# Fitting a minibinder to a four-helix bundle

The target is a four-helix bundle protein from Verrucomicrobiota. Its binding site is a helical surface where hydrophobic side chains and glycines lie among charged residues.

Target sequence: MNAPKPLGKVNSYRDLVVWQKSRSLAIDTYRLCMSPHFERHRGLADQIMRSAISIPSNIAEGDERGTNKDALRFLLIARGSLAELETQLGIAEAVGIMDRITGGQMMVQLDEVARLLGGTIKMRKSREEN

Starting binder, 79 residues: DKEKKIKEIIKLLAKGAGSLSEDTRKYAEILMRIYNEAGGGPSDEDIDVMFKIIKVIVRRLKSDNRELYKKVKKILKKQ

Every structure and every effect on binding described here is computed, not measured. Residues numbered 86 or higher below belong to the target, and all others to the binder. Each step starts from the running best, and its mutations carry forward only where I say so.

## Helices 2 and 3 against the target's charged residues

Step 1 puts phenylalanine in place of Glu37, which rests against Arg100 from helix 2, and glutamine in place of Glu45, which grazes Ile101 and Gln105 from helix 3. The pair appears to impair predicted binding. No reliable bound structure emerges, so contacts cannot explain why.

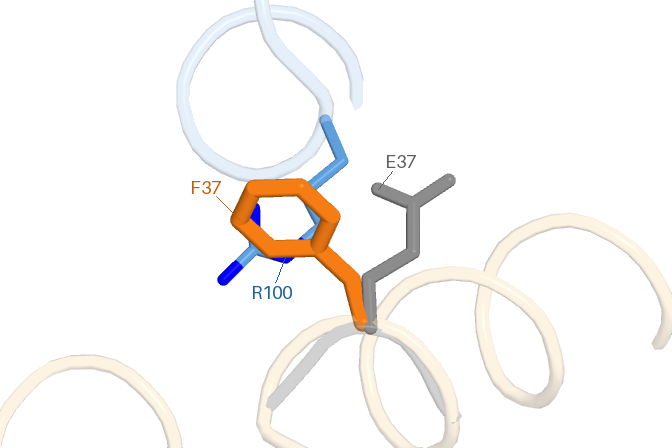
Phenylalanine (orange) in place of Glu37 (gray), overlaid on the earlier pose beside target Arg100 (blue). Throughout, dashed lines are the polar contacts of just the one model drawn; the description keeps to bonds found in a majority of the models.

Step 2 tries tryptophan in place of Arg33, which forms a salt bridge with Glu93, and serine in place of Asp46, which touches Ile101. The computed effect is unfavorable. The binder's placement is uncertain, though tryptophan may be too bulky here.

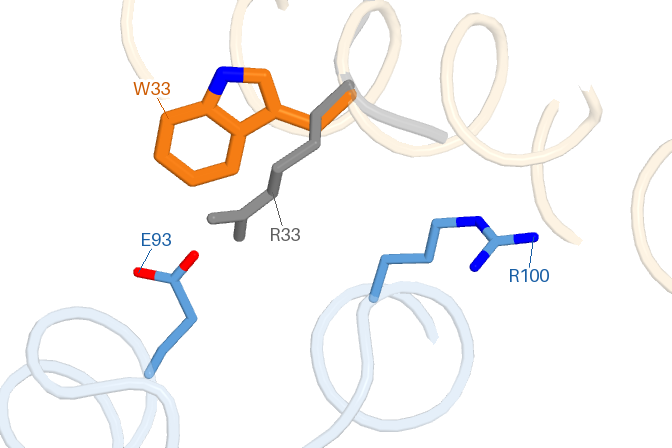
Tryptophan in place of Arg33, overlaid on the earlier pose near target Glu93 and Arg100.

Step 3 brings aspartate in place of the peripheral Glu45 and proline in place of Arg59, which pairs with Asp111 and lies against the like-charged Arg115. The prediction is a less potent binder. There is no dependable pose, but proline lacks a backbone NH and could disrupt helix 3.

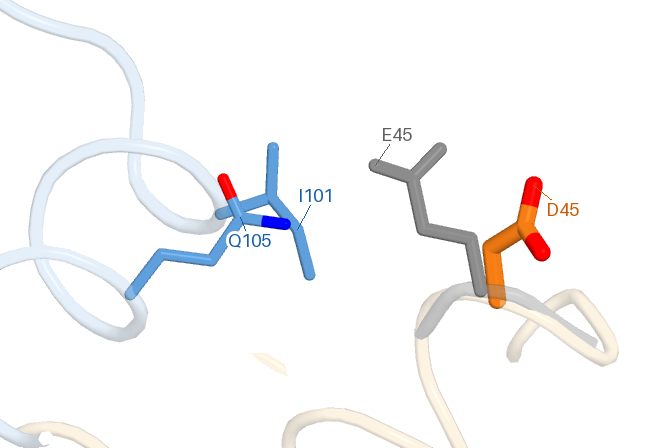
Aspartate in place of Glu45, overlaid on the earlier pose near target Ile101 and Gln105.

Step 4 uses methionine in place of Glu37, beside Arg100, and tyrosine in place of Arg59, a partner of Asp111. The binder is predicted to hold on more loosely than the running best. Its contacts are unresolved, but each mutation removes a charge that may complement the target.

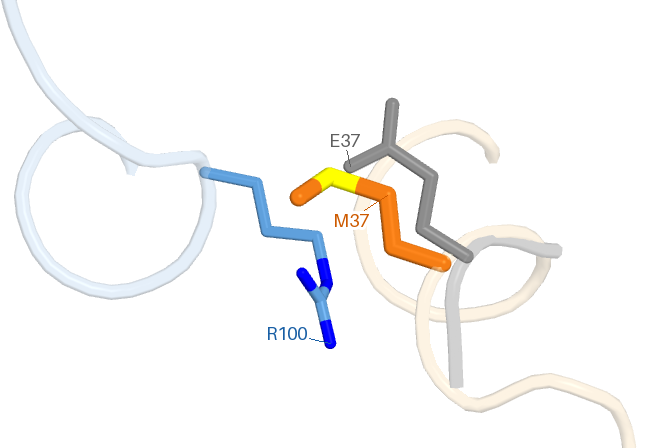
Methionine in place of Glu37, overlaid on the earlier pose beside target Arg100.

Step 5 changes residues that lean on Arg100, with leucine in place of Ile34 and lysine in place of Glu37. The computed outlook is negative. Lysine might repel the arginine, although no trustworthy structure supports that reading.

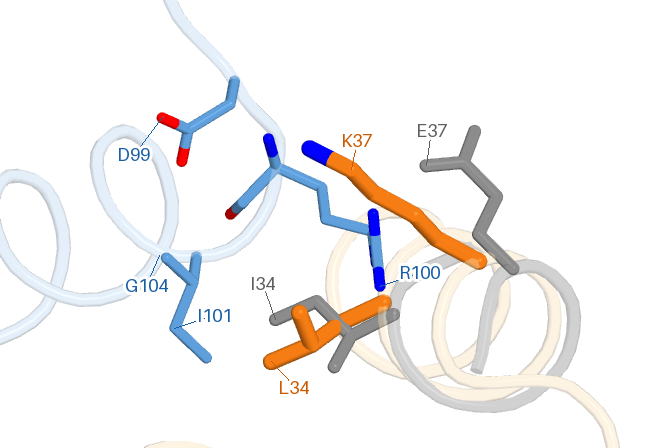
Leucine in place of Ile34 and lysine in place of Glu37, overlaid on the earlier pose near target Arg100 and Ile101.

Step 6 is histidine alone in place of Arg59, next to Asp111 and Arg115. It appears to impair modelled binding. The pose is uncertain, but a shorter, mostly neutral side chain probably cannot maintain the salt bridge.

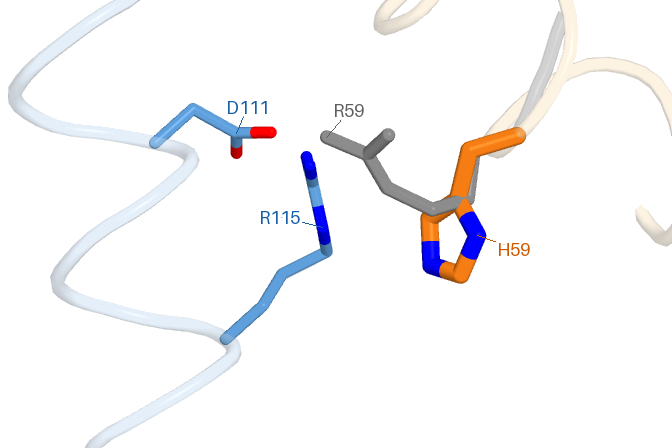
Histidine in place of Arg59, with target Asp111 and Arg115.

## Around Met107, Arg100 and Ile101

Step 7 puts isoleucine in place of Tyr27 and tryptophan in place of Ile30. Both old residues meet Met107 from helix 2, and Tyr27 also touches Asp111. The predicted effect is unfavorable. Without a reliable complex, the lost ring at 27 and the added bulk at 30 are both suspects.

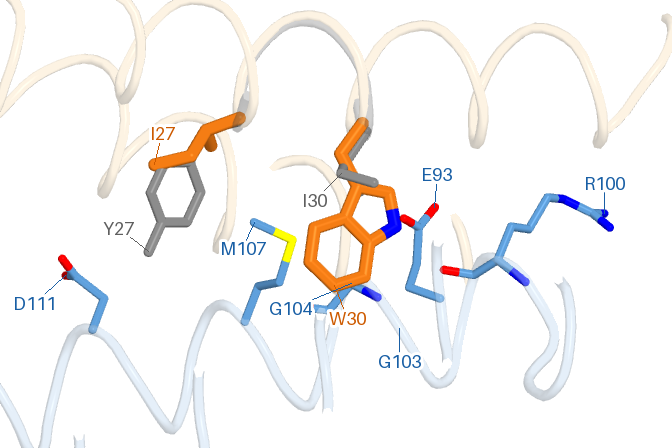
Isoleucine in place of Tyr27 and tryptophan in place of Ile30, overlaid on the earlier pose around target Met107 and Asp111.

Step 8 tries glycine in place of Arg33, the partner of Glu93, and aspartate in place of Glu37, which lies against Arg100. The binder is predicted to be more potent, and both mutations carry forward. Gly33 gives up its salt bridge and only brushes Arg100, while Asp37 forms a salt bridge with that arginine. Ile34 gains contact with Ile101, and Val49 loses Gly104. The shorter acid may position its charge better, though glycine could also contribute by making room.

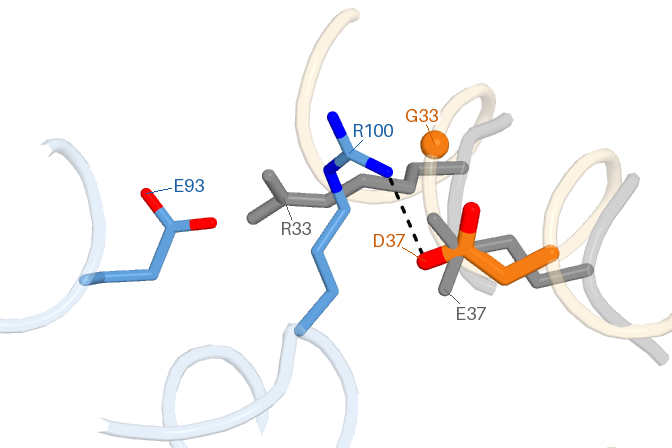
Glycine in place of Arg33 and aspartate in place of Glu37, with target Glu93 and Arg100.

Step 9 has leucine in place of Ile34, now against Arg100 and Ile101, and glutamate in place of Arg59, which bridges to Asp111. The modelled hold is far looser than that of the running best. No clear pose results. Glutamate could be repelled by Asp111, and leucine's different branching may also cost something.

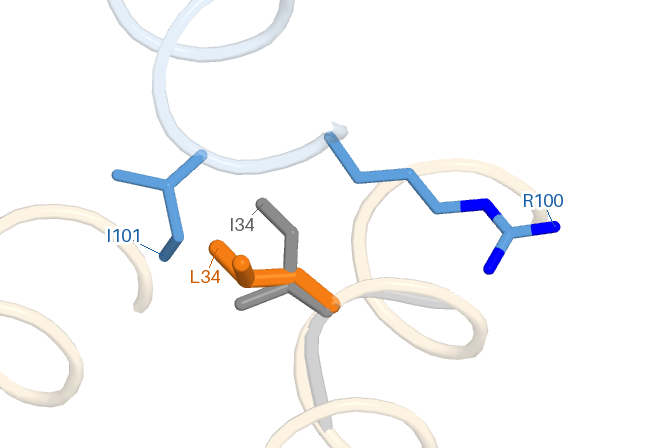
Leucine in place of Ile34, overlaid on the earlier pose near target Arg100 and Ile101.

Step 10 puts isoleucine in place of Val49, which contacts Ile101 and Gln105, and arginine in place of Lys52, which lies on Val108. The predicted outlook is strongly negative. The new contacts are unknown, but both side chains grow, so this face of helix 3 may have little spare room.

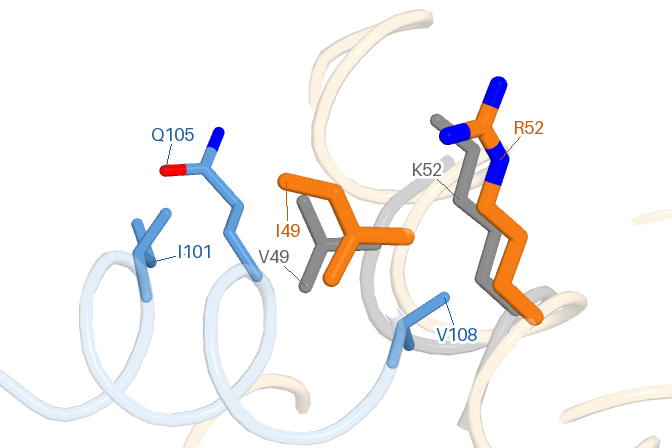
Isoleucine in place of Val49 and arginine in place of Lys52, with target Ile101, Gln105 and Val108.

Step 11 is phenylalanine in place of Tyr27, which at this point rests on Met107. It appears to improve predicted binding greatly and joins the running best. Phe27 sits against both Met107 and Asp111. Only a hydroxyl has gone, which suggests that this polar group was costly to bury or kept the ring from settling.

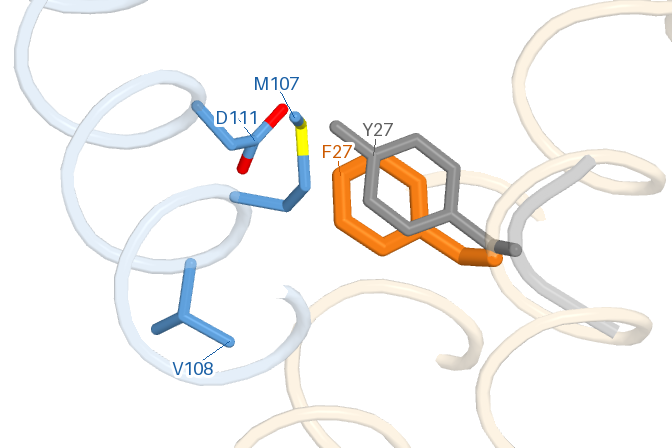
Phenylalanine in place of Tyr27, with target Met107, Val108 and Asp111.

Step 12 combines tyrosine in place of Ile30, on Met107, with glutamate in place of Asp46, on Ile101. The computed effect is favorable, and both are kept. Tyr30 retains Met107 and spreads across Glu93, Arg100, Gly103 and Gly104, while Glu46 stays on Ile101. Glycines leave a shallow patch on a helix that suits a flat ring, so tyrosine is a plausible contributor, although it is never tested alone.

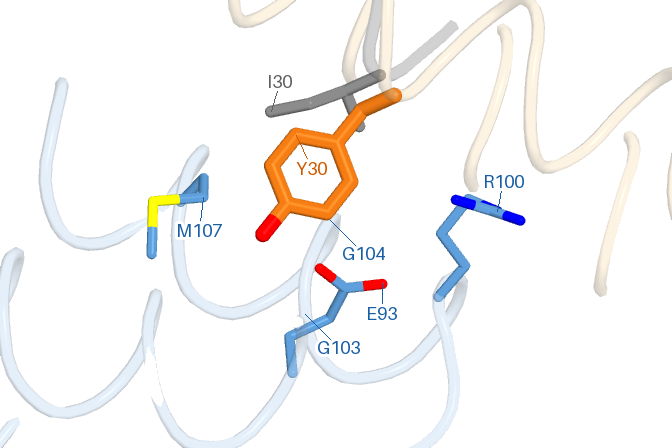
Tyrosine in place of Ile30, with target Glu93, Arg100, Gly103, Gly104 and Met107.

Step 13 puts glutamate in place of Asp37, which bridges to Arg100, and lysine in place of Glu46, on Ile101. The binder is expected to be less potent. Glu37 loses the salt bridge and merely skims Arg100 and Ile101, while Lys46 still meets Ile101. Glu45 gains contact with Ile101 and a hydrogen bond to Gln105, and Val49 regains Gly104. The lost bridge may outweigh these gains, though the charge reversal at 46 could matter too.

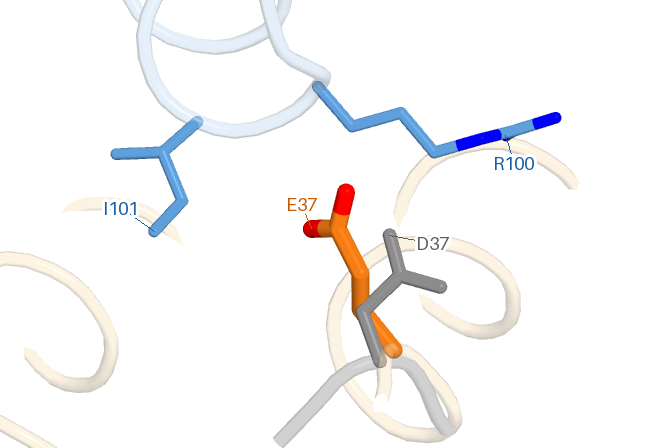
Glutamate in place of Asp37, with target Arg100 and Ile101.

## The rim at Glu86 and Asp111

Step 14 tries arginine in place of Lys26, now paired with Glu86, and lysine in place of Glu45, which has no lasting contact. The predicted hold is about as tight as before, so neither is kept. Arg26 only grazes Glu86, Lys45 brushes Ile101 and Gln105, and Phe27 picks up Val108. The bridge may be worth little, or the new packing may offset its loss.

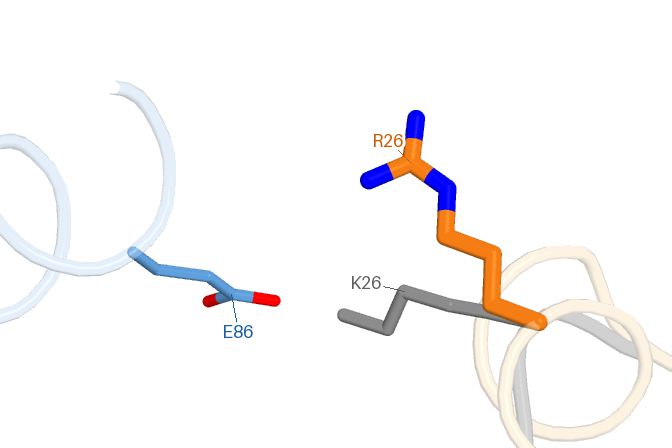
Arginine in place of Lys26, with target Glu86.

Step 15 brings alanine in place of Val56, which touches Val108 and Asp111, and tryptophan in place of Arg59, beside Asp111 and Arg115. The modelled outlook is negative. Ala56 hardly reaches Asp111, and Trp59 lies against Arg115 with no salt bridge. Either the thinner packing or the missing charge could be responsible.

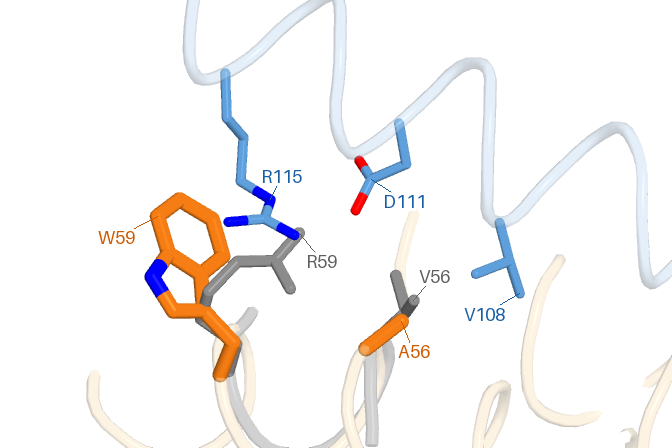
Alanine in place of Val56 and tryptophan in place of Arg59, with target Val108, Asp111 and Arg115.

Step 16 uses valine in place of Glu46, on Ile101, and isoleucine in place of Arg60, another salt-bridge partner of Asp111. The pair appears to leave predicted binding about the same and is dropped. Val46 still touches Ile101, while Ile60 makes no stable contact. The bridge from position 60 may be dispensable while Arg59 remains.

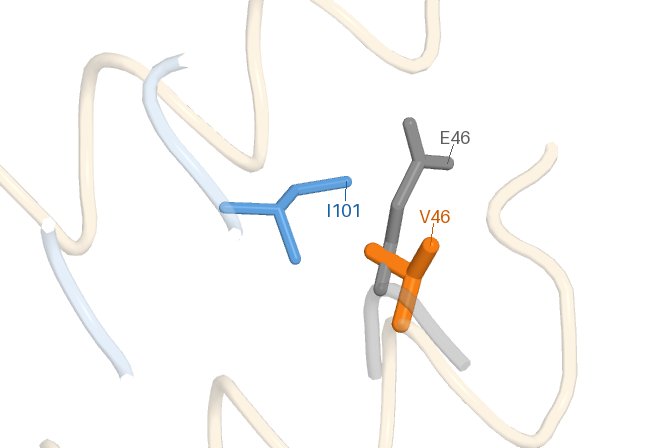
Valine in place of Glu46, with target Ile101.

## The outer helices and the binding face

Step 17 puts glutamate in place of Lys4, on helix 1 with no regular target contact, and lysine in place of Arg60, which pairs with Asp111. The predicted effect is favorable, and both carry forward. Lys60 keeps the salt bridge and Glu4 stays out of the interface, so the contacts do not explain the gain.

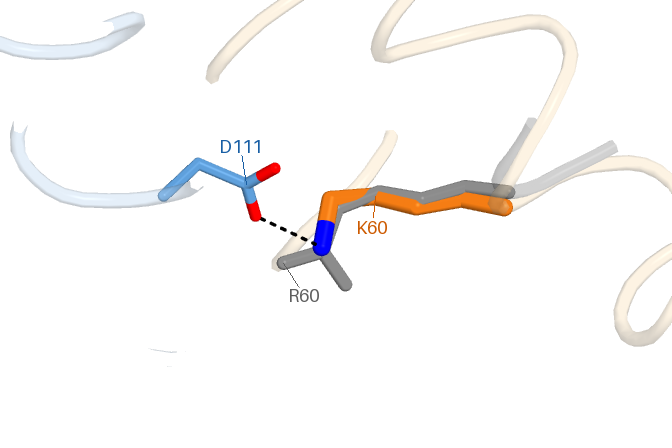
Lysine in place of Arg60, with target Asp111.

Step 18 is isoleucine in place of Leu76, on helix 4 and clear of the target. Computed potency is about equal, and the running best stands. Ile76 is also out of contact, which probably explains the indifference.

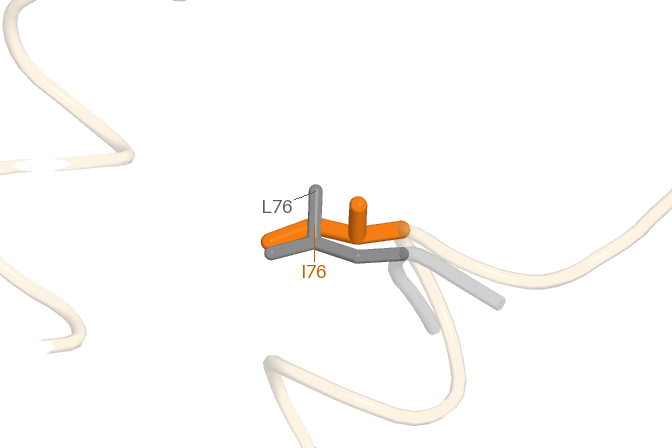
Isoleucine in place of Leu76, with no target residue near enough to show.

Step 19 has valine in place of Phe27, which lies on Met107 and Asp111, and leucine in place of Glu46, on Ile101. The binder is predicted to hold on far more loosely. Val27 keeps only Met107, and Leu46 stays on Ile101. Lys26 loses Glu86 and Met107, while Tyr30 leaves Arg100 and gains hydrogen bonds to Glu93 and the backbone of Gly103 and Gly104. Removing the ring may unsettle helix 2, though leucine's share is unknown.

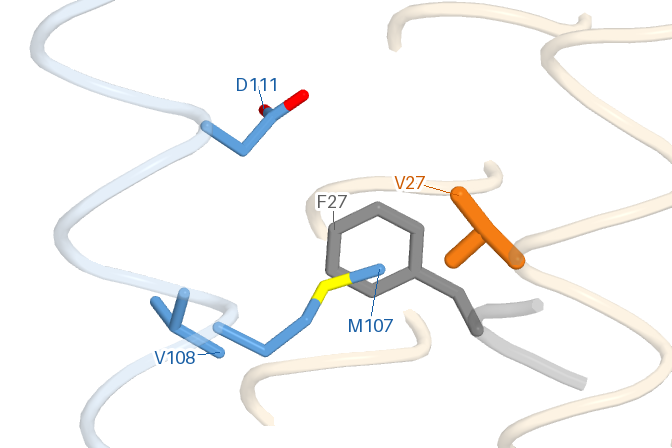
Valine in place of Phe27, with target Met107, Val108 and Asp111.

## The whole interface

The overall best comes from step 17 and carries Glu4, Phe27, Tyr30, Gly33, Asp37, Glu46 and Lys60. It is predicted to bind far better than the start, with a confidently modelled interface.

Final sequence: DKEEKIKEIIKLLAKGAGSLSEDTRKFAEYLMGIYNDAGGGPSDEEIDVMFKIIKVIVRKLKSDNRELYKKVKKILKKQ

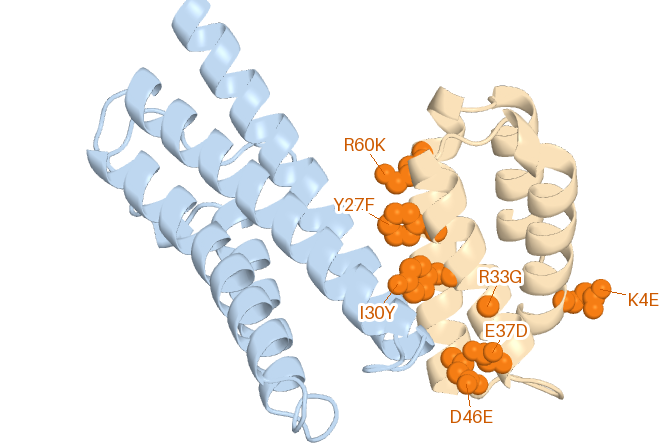
The final complex, with the target pale blue, the binder pale orange and the side chains changed from the start as orange spheres.

On helix 2, the predictions favor aromatic rings over the target's Met107 and nearby glycines. Phenylalanine at 27 has the clearest support, while tyrosine at 30 comes from a paired mutation. So does aspartate at 37, a short acid that engages Arg100 alongside Ile34.

On helix 3, they favor keeping Val49, Lys52 and Val56 along Gln105 and Val108, and arginine at 59 facing Asp111. Lysine at 60 also pairs with Asp111, though that position seems more forgiving.

They disfavor aliphatic residues at 27, larger side chains at 49 and 52 together, leucine at 34, neutral or positive residues at 37, and every replacement tried for Arg59. Apart from histidine at 59, these warnings rest on paired mutations, so treat the blame on any single position as provisional.